# Tuning an antibody Fv against a bacterial DUF2480 family protein

The binder covers a patch of a bacterial DUF2480 family protein made up of the N-terminal strand, neighbouring strands, the edge of a helix and two loops. Much of this surface is charged or polar, with a methionine and a leucine offering hydrophobic footholds.

Target sequence: METIHLDDFLVDGAIREKNFRQKISEIDWKQYQNKRVLIRGCSEAIVPTWAYLMITSNLAIYVSRIYFGELKSAVKIFTNNSI

Starting Fv: VH: EVQLVESGGGLVQPGGSLRLSCAASGFTLFRYYMNWVRQAPGKGLEWVGEINSFNPITTTHYAESVKGRFTISRDDSKNSLYLQMNSLKTEDTAVYYCARLTDNTAREKDGYYAFDPWGQGTTVTVSS VL: DIVMTQTPLSLSVTPGQPASISCKSSQSLLGDDEDYPLNWVLQKPGQSPQRLIYEASNRASGVPDRFSGSGSGTDFTLKISRVEAEDVGVYYCMQVKNISTFGQGTKLEIK

Co-folded model of the target and the binder:
Amino acid sequence: METIHLDDFLVDGAIREKNFRQKISEIDWKQYQNKRVLIRGCSEAIVPTWAYLMITSNLAIYVSRIYFGELKSAVKIFTNNSI
Amino acid sequence: EVQLVESGGGLVQPGGSLRLSCAASGFTLFRYYMNWVRQAPGKGLEWVGEINSFNPITTTHYAESVKGRFTISRDDSKNSLYLQMNSLKTEDTAVYYCARLTDNTAREKDGYYAFDPWGQGTTVTVSS
Amino acid sequence: DIVMTQTPLSLSVTPGQPASISCKSSQSLLGDDEDYPLNWVLQKPGQSPQRLIYEASNRASGVPDRFSGSGSGTDFTLKISRVEAEDVGVYYCMQVKNISTFGQGTKLEIK
């Protein structure tokens, strides 16, 4: 399983839309082909809802499963039925 | 290089208190579940407790043997983990390790659900 | 709490021979999507513990391929295909499904 941790998108302690869009555009989403992915929120910062939606929309065409939450308390939010 | 270094161990009498520290380097401590594990002389490993934060919630869990006496905390500005031990008993005598629960990101491919790194340990002796 | 039970508690092996350690959990460790939060940890004499196997069967970086993990549900096994002198120490299984718990440990010695 792979993790996308939203702390990796912080700029000066916050999720900033312009920087976030740039970082999203630089990700090779094909690396997640047929993988299970956990989306983890920030430990200290507030994550805007649109940030989670952008991550999810980019993952959905490649992954087998998407989870949201923490390592020990995650919810499965997507299953790729084409597999 | 990721490292954890424990400190603050020593000799204390039963009923006493002691505070252990665990300094992290090479990674941001608050991104991970952090753990305390102890090993009594000649015995096996025993998990003591964990801390994790997901804004605005900080969650801790403790082994039953230490619940109500031990408190895990952290200071993100010092990148450090702490174990406050109160009402110490002779059975609390052990080497105390801190350990990080790994995660597997594109940036840090450490695997899942493993304790890595471990610190070198600090010795607590509870004796009359 | 999930109780982890290791067998044997002590193992003496001739160099070059295989070794096998069993770990049983009191409850299934199966996660929501076939994950097994089951680890194997080695503590060499005088050292801190170090990870060997995570997710029941994945070798940690730098671990020789003579180490392998397997199992599912409640029954897990660590195998060493050919024991070497450097493999001496105490092997622990541990689970991280809920709170973490360790097995009793298995001491590996060379005959």

All structures and binding effects here are predicted by computation, and none has been measured. Binder residues carry H: for the heavy chain or L: for the light chain, while unprefixed residues, such as H5 and L71, belong to the target. Numbering is sequential along each chain. Each variant is built on the baseline, the best design so far, and compared with it.

## The heavy-chain loops around D8, E44 and K72

The first variant combines H:R31→S and H:N52→S. In CDR-H1, H:R31 lies against H5, forms a salt bridge with D8 and hydrogen-bonds to R40 through its backbone, while H:N52 in CDR-H2 has no stable partner. The pair is expected to reduce affinity. No reliable pose emerges, though serine is plausibly too short to replace the arginine's packing.

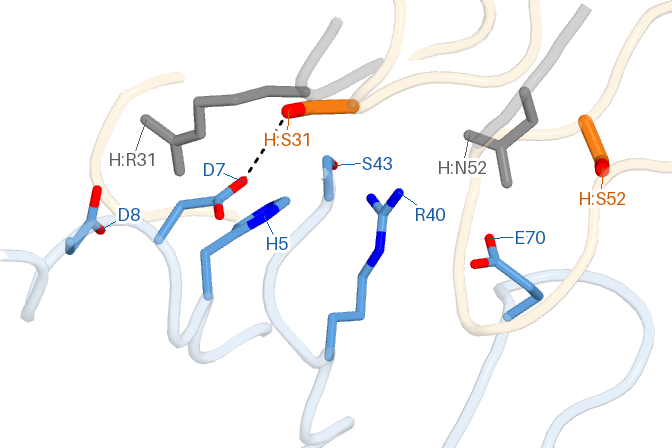
H:R31→S and H:N52→S near H5, D8, R40 and E70, with old side chains gray, new ones orange and target residues blue. These views use one predicted model apiece and draw its polar contacts as dashes; the text counts only contacts that most of the models share.

H:F54→G removes a CDR-H2 ring that rests on E70. Predicted affinity stays about the same, so the baseline stands. Glycine makes no lasting contact, but a hydrogen bond from H:S53 to E70 and a salt bridge from L:D32 to K76 appear and may compensate.

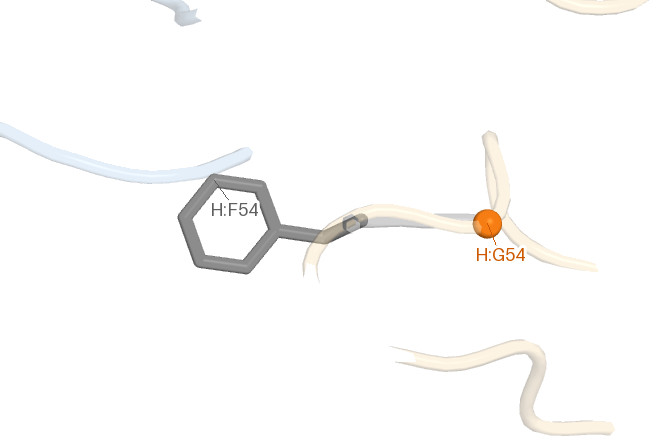
H:F54→G, with the old binder laid onto the new pose.

Next come H:Y33→K and L:V96→L. The CDR-H1 tyrosine sits against L71 and K72, and the CDR-L3 valine grazes K72. Affinity is expected to fall. The binding geometry is uncertain, but a lysine beside K72 could bring charge repulsion.

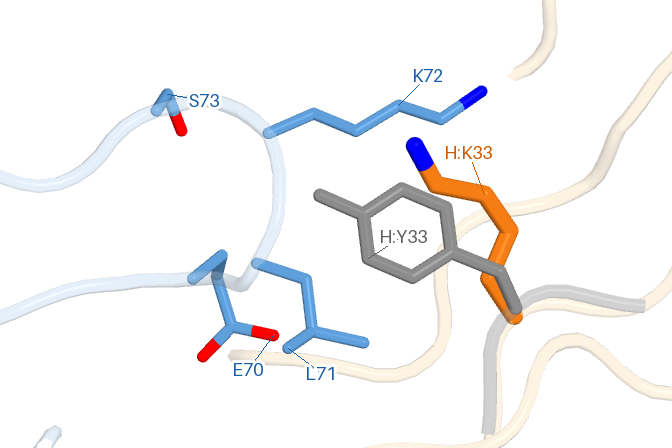
H:Y33→K beside E70, L71 and K72, with the variant laid onto the earlier pose.

H:N55→R is paired with H:T102→Y. H:N55 in CDR-H2 contacts E44 and hydrogen-bonds to its backbone, while H:T102 in CDR-H3 just reaches L71. The prediction is reduced affinity, with no dependable pose. Arginine might seem a natural partner for E44, but both replacements add bulk that may not fit.

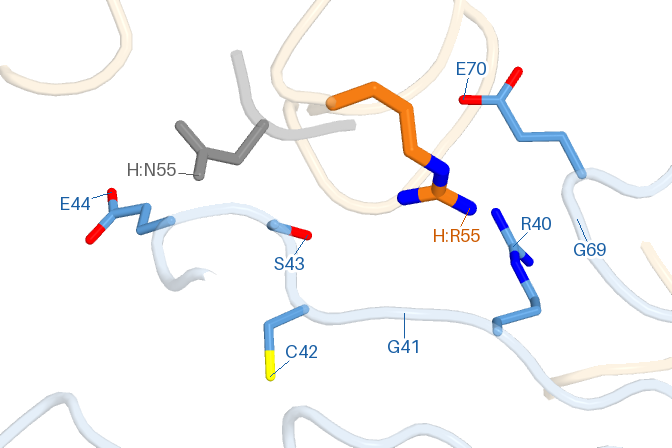
H:N55→R beside the target's R40 to E44 segment and E70.

## CDR-H3 and the N-terminal strand

H:L101→Y and H:N104→H both alter CDR-H3. H:L101 brushes L71 and K72, while H:N104 hydrogen-bonds to E2 and the M1 backbone and pairs main chains with T3. Together they are expected to reduce affinity. The new contacts cannot be placed, though histidine may fit the asparagine's bonding geometry poorly.

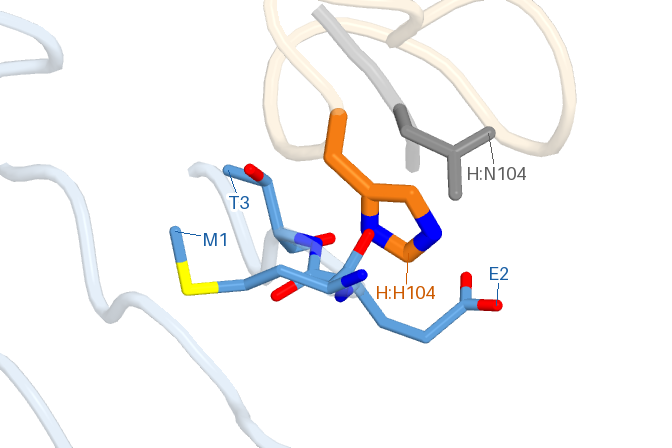
H:N104→H near M1, E2 and T3, with the variant laid onto the earlier pose.

Another variant carries H:L101→E with L:S100→T in CDR-L3. Both original residues lightly touch K72, and the leucine also skims L71. Modelled affinity drops, and the complex has no trustworthy pose. One possibility is that partly burying a carboxylate costs more than nearby K72 repays.

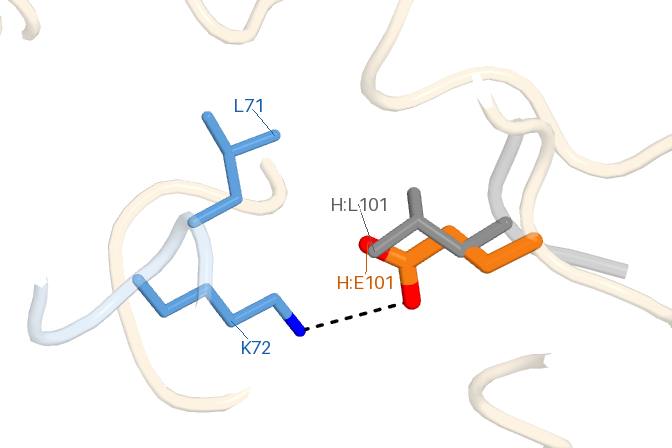
H:L101→E next to L71 and K72.

H:N104→F and H:Y112→W change two CDR-H3 residues that hydrogen-bond to the target's first few positions. H:Y112 also lies against M1, E2 and L71. This combination is expected to reduce affinity. With no clear pose, crowding by the larger rings and loss of the asparagine's polar contacts are only candidate explanations.

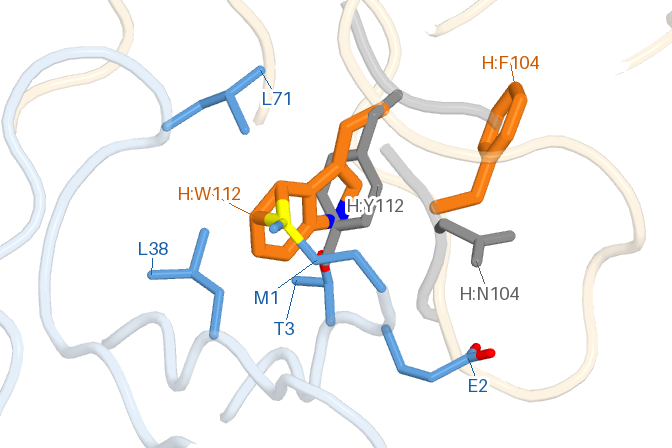
H:Y112→W and H:N104→F among M1, E2, T3 and L71.

H:R31→Q and H:R107→K replace the two arginines that form salt bridges with D8. Affinity is expected to hold steady, and the variant is not carried forward. Glutamine keeps the H5 and R40 contacts and hydrogen-bonds to D7, while the CDR-H3 lysine hardly reaches D8. Those salt bridges therefore look replaceable when other contacts remain.

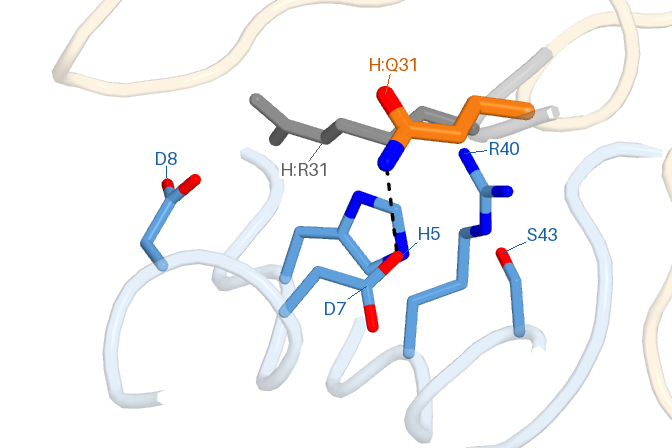
H:R31→Q near H5, D7, D8 and R40.

H:T102→L changes a residue in marginal contact with L71, and H:Y112→F removes the hydroxyl from the tyrosine that bonds to E2 and T3. Lower affinity is predicted. No convincing pose is available to separate the added bulk at one position from the lost polarity at the other.

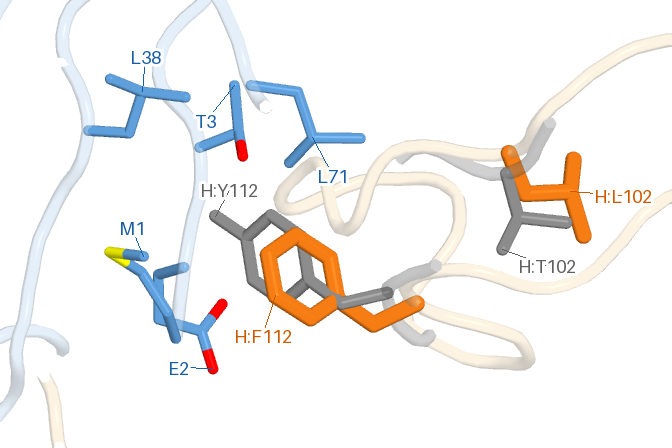
H:Y112→F and H:T102→L near M1, E2, T3 and L71.

H:N52→Y puts a ring at a position with no steady contact, while H:Y112→L replaces the tyrosine engaging M1, E2, T3 and L71. The pair is expected to enhance affinity and becomes the baseline. H:Y52 now rests on E70, H:F54 reaches F68, and the H:S53 backbone bonds to R40 and S43. The leucine only grazes M1 and L71, and H:D103 loses its salt bridge to R40. The gain plausibly comes from CDR-H2, though neither mutation is tested alone.

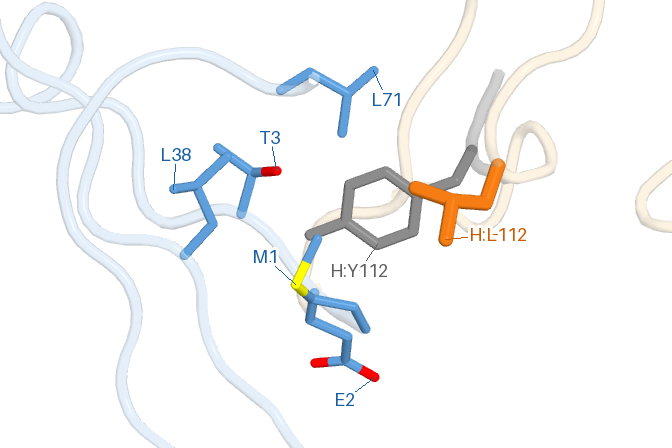
H:Y112→L beside M1, E2, T3 and L71.

## Contacts around R40 and L71

H:Y33→Q and H:F54→H exchange two aromatics. In this baseline, H:Y33 covers E70, L71 and K72 and bonds to the K72 backbone, while H:F54 contacts G41 and F68 through E70. Expected affinity is essentially unchanged, so neither is kept. Glutamine scarcely meets K72, but histidine nestles against R40, G41, F68 and G69 and bonds to the G41 backbone, perhaps offsetting the loss.

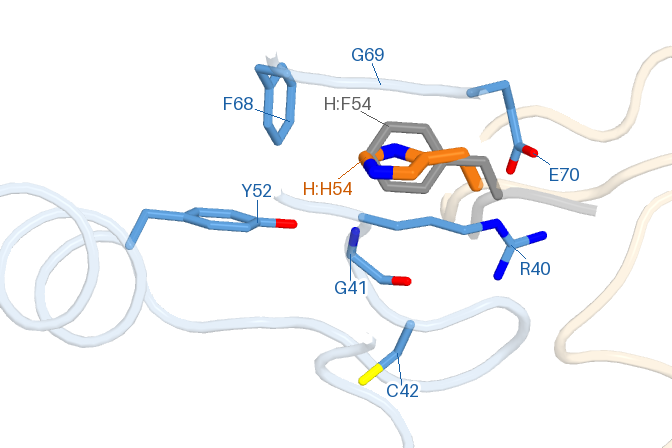
H:F54→H among R40, G41, F68, G69 and E70.

H:R31→D comes with H:D103→L. The arginine contacts H5 and pairs with D8, and the CDR-H3 aspartate hydrogen-bonds to T3 and H5. A large reduction in affinity is expected, and no pose is reliable. Likely liabilities are a new negative charge near D7 and D8 and a leucine side chain that cannot hydrogen-bond.

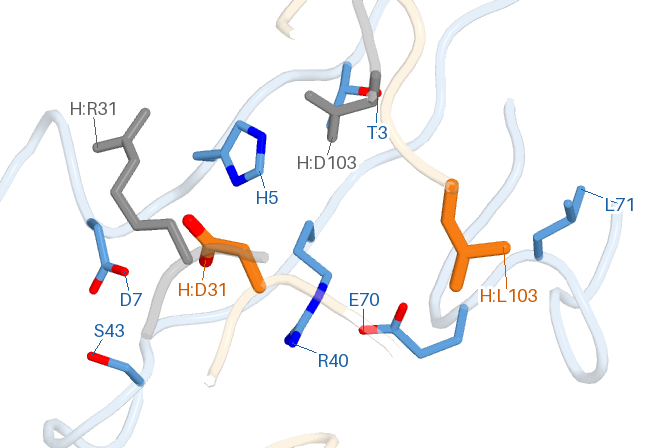
H:R31→D and H:D103→L near T3, H5, D7 and R40.

H:Y113→F alters a CDR-H3 ring lying on L71, and L:V96→Y enlarges a residue at the fringe of K72. The variant is expected to reduce affinity. Both new rings contact L71, and the tyrosine also meets K72, but hydrogen bonds from H:Y33 to K72 and from H:S53 to R40 and S43 vanish. Other contacts form along the N-terminal strand, so the contacts alone do not settle the cause.

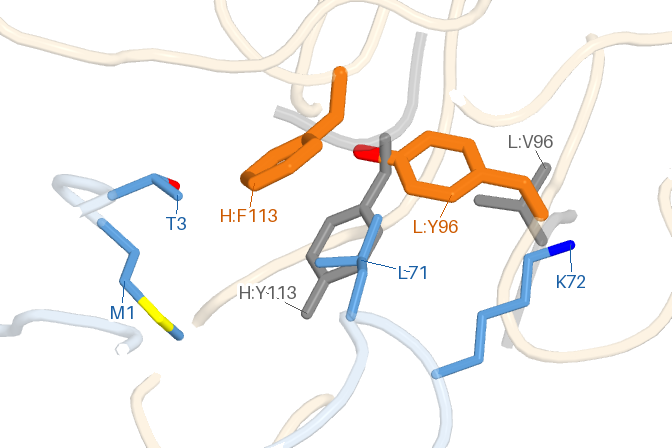
H:Y113→F and L:V96→Y with M1, T3, L71 and K72.

## The light-chain edge and the heavy-chain contacts

L:D35→N neutralizes a CDR-L1 residue that forms a salt bridge with R36. This single mutation is expected to enhance affinity, and it joins the baseline. Asparagine holds R36 with a hydrogen bond, H:N55 pairs backbones with S43, and H:D103 regains its R40 salt bridge, although H:Y33 and H:S53 lose some contacts. Removing one charge from a run of four acidic residues may ease repulsion within the loop.

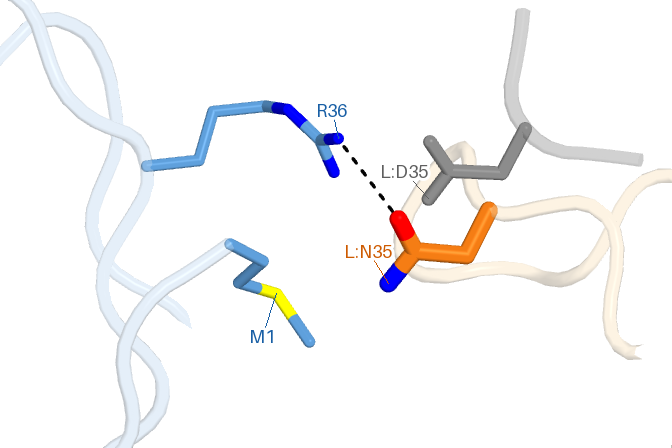
L:D35→N beside M1 and R36.

H:R31→K shortens the side chain touching H5, D7 and D8, while H:Y52→N takes the ring off E70. Predicted affinity falls sharply. Lysine keeps the D8 salt bridge but leaves H5, and asparagine hydrogen-bonds to E70. Both H:S53 and H:N55 lose contacts with S43, suggesting that these polar partners cannot replace the packing that seats the loops.

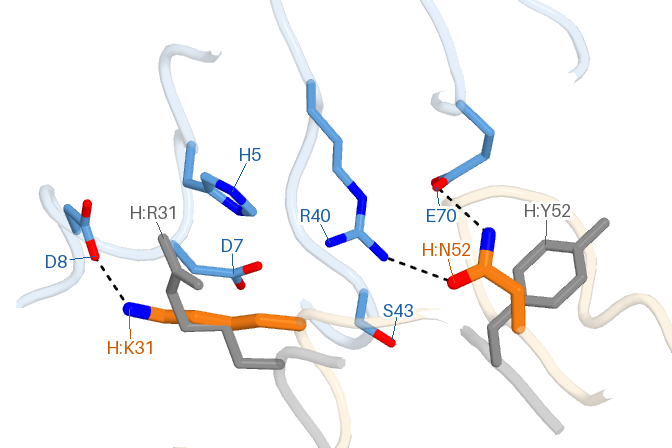
H:R31→K and H:Y52→N near H5, D7, D8, S43 and E70.

H:N104→G and L:N98→G strip two side chains. H:N104 bonds to the backbones of M1 and T3, and L:N98 in CDR-L3 uses its own backbone to bond to K72. The two are expected to reduce affinity greatly. L:G98 keeps its bond, whereas H:G104 only skims M1 through T3 and H:D103 loses its side-chain hold on T3. That points toward a loosened CDR-H3, without isolating it.

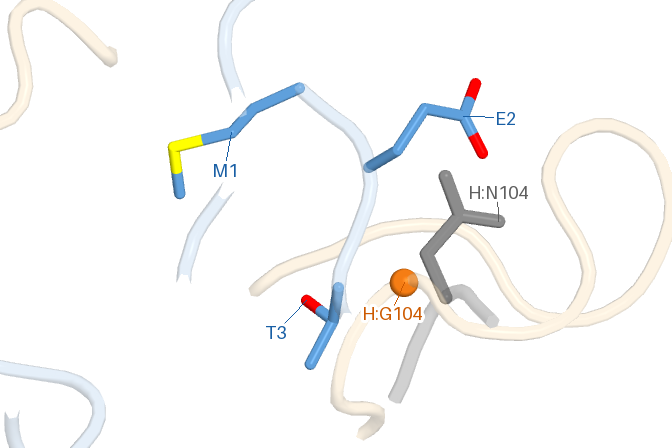
H:N104→G alongside M1, E2 and T3.

## CDR-H2 and the S43 loop

H:P56→G replaces a CDR-H2 proline with no consistent target contact, and L:K97→Q replaces a CDR-L3 lysine that brushes K72. Enhanced affinity is predicted, and both enter the baseline. Glycine forms a backbone hydrogen bond with S43 and H:S53 bonds to E44, while H:N55 lets go of E44 and A45. Unlike proline, glycine has a backbone NH to donate, which may explain the gain. Glutamine remains at the edge of K72 but could relieve repulsion.

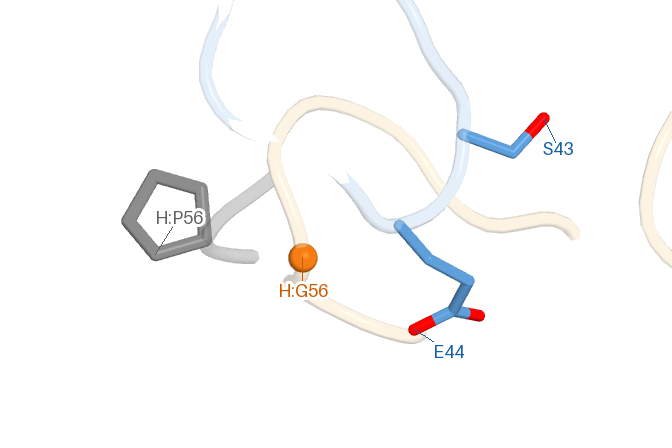
H:P56→G next to S43 and E44.

H:I57→Q changes the adjacent residue, which makes only glancing contact with S43. No appreciable change in affinity is expected, and the baseline stays. Glutamine is just as peripheral, suggesting that this side chain matters little, although the bond from H:S53 to E44 disappears.

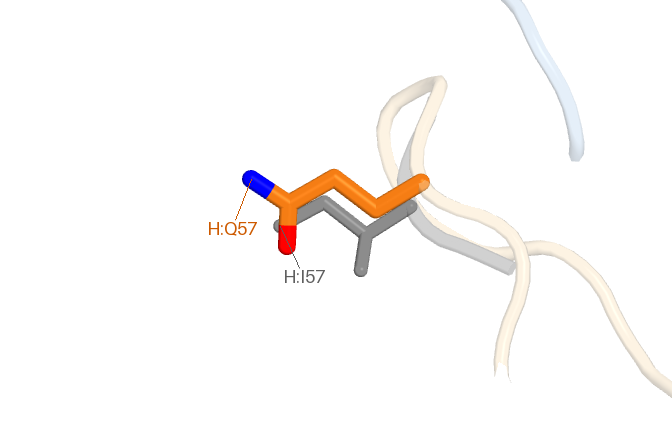
A close view of H:I57→Q.

## The whole interface

The best design overall carries H:N52→Y, H:P56→G, H:Y112→L, L:D35→N and L:K97→Q. It is expected to have much higher affinity than the start, and its interface is modelled with confidence.

Final Fv: VH: EVQLVESGGGLVQPGGSLRLSCAASGFTLFRYYMNWVRQAPGKGLEWVGEIYSFNGITTTHYAESVKGRFTISRDDSKNSLYLQMNSLKTEDTAVYYCARLTDNTAREKDGLYAFDPWGQGTTVTVSS VL: DIVMTQTPLSLSVTPGQPASISCKSSQSLLGDDENYPLNWVLQKPGQSPQRLIYEASNRASGVPDRFSGSGSGTDFTLKISRVEAEDVGVYYCMQVQNISTFGQGTKLEIK

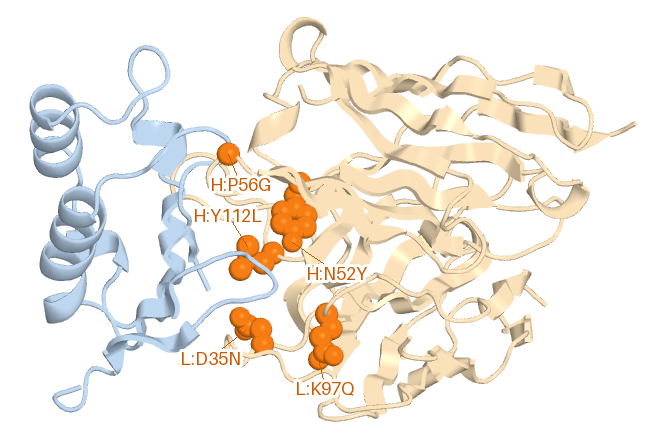
The final complex, with the target pale blue, the binder pale orange and side chains that differ from the start as orange spheres.

The predictions favor a binder that hydrogen-bonds to the target's backbone in two places. Along M1 to T3, they favor short polar residues, H:N104 and H:D103, with the latter also pairing with R40 and H:L112 packing alongside. At C42 and S43, they favor backbone bonds from H:N55 and H:G56. Tyrosine at H:52 is associated with higher predicted affinity, though its E70 contact is not evident in the final model.

Elsewhere, the favored design has a long side chain, H:R31, over H5, D7 and D8, aromatic H:Y33 and H:Y113 on L71, and acidic H:E50 opposite K72. Neutral amides suit L:35 and L:97, although only the L:35 preference is isolated. H:54 and H:57 appear tolerant.

The predictions argue against placing like charges near D8 or K72, shrinking H:31 to serine or aspartate, replacing H:D103 or H:N104, and adding bulk at H:55, H:101, H:102 or L:96. Each of these cautions rests on paired mutations, so the share due to any one residue remains an inference.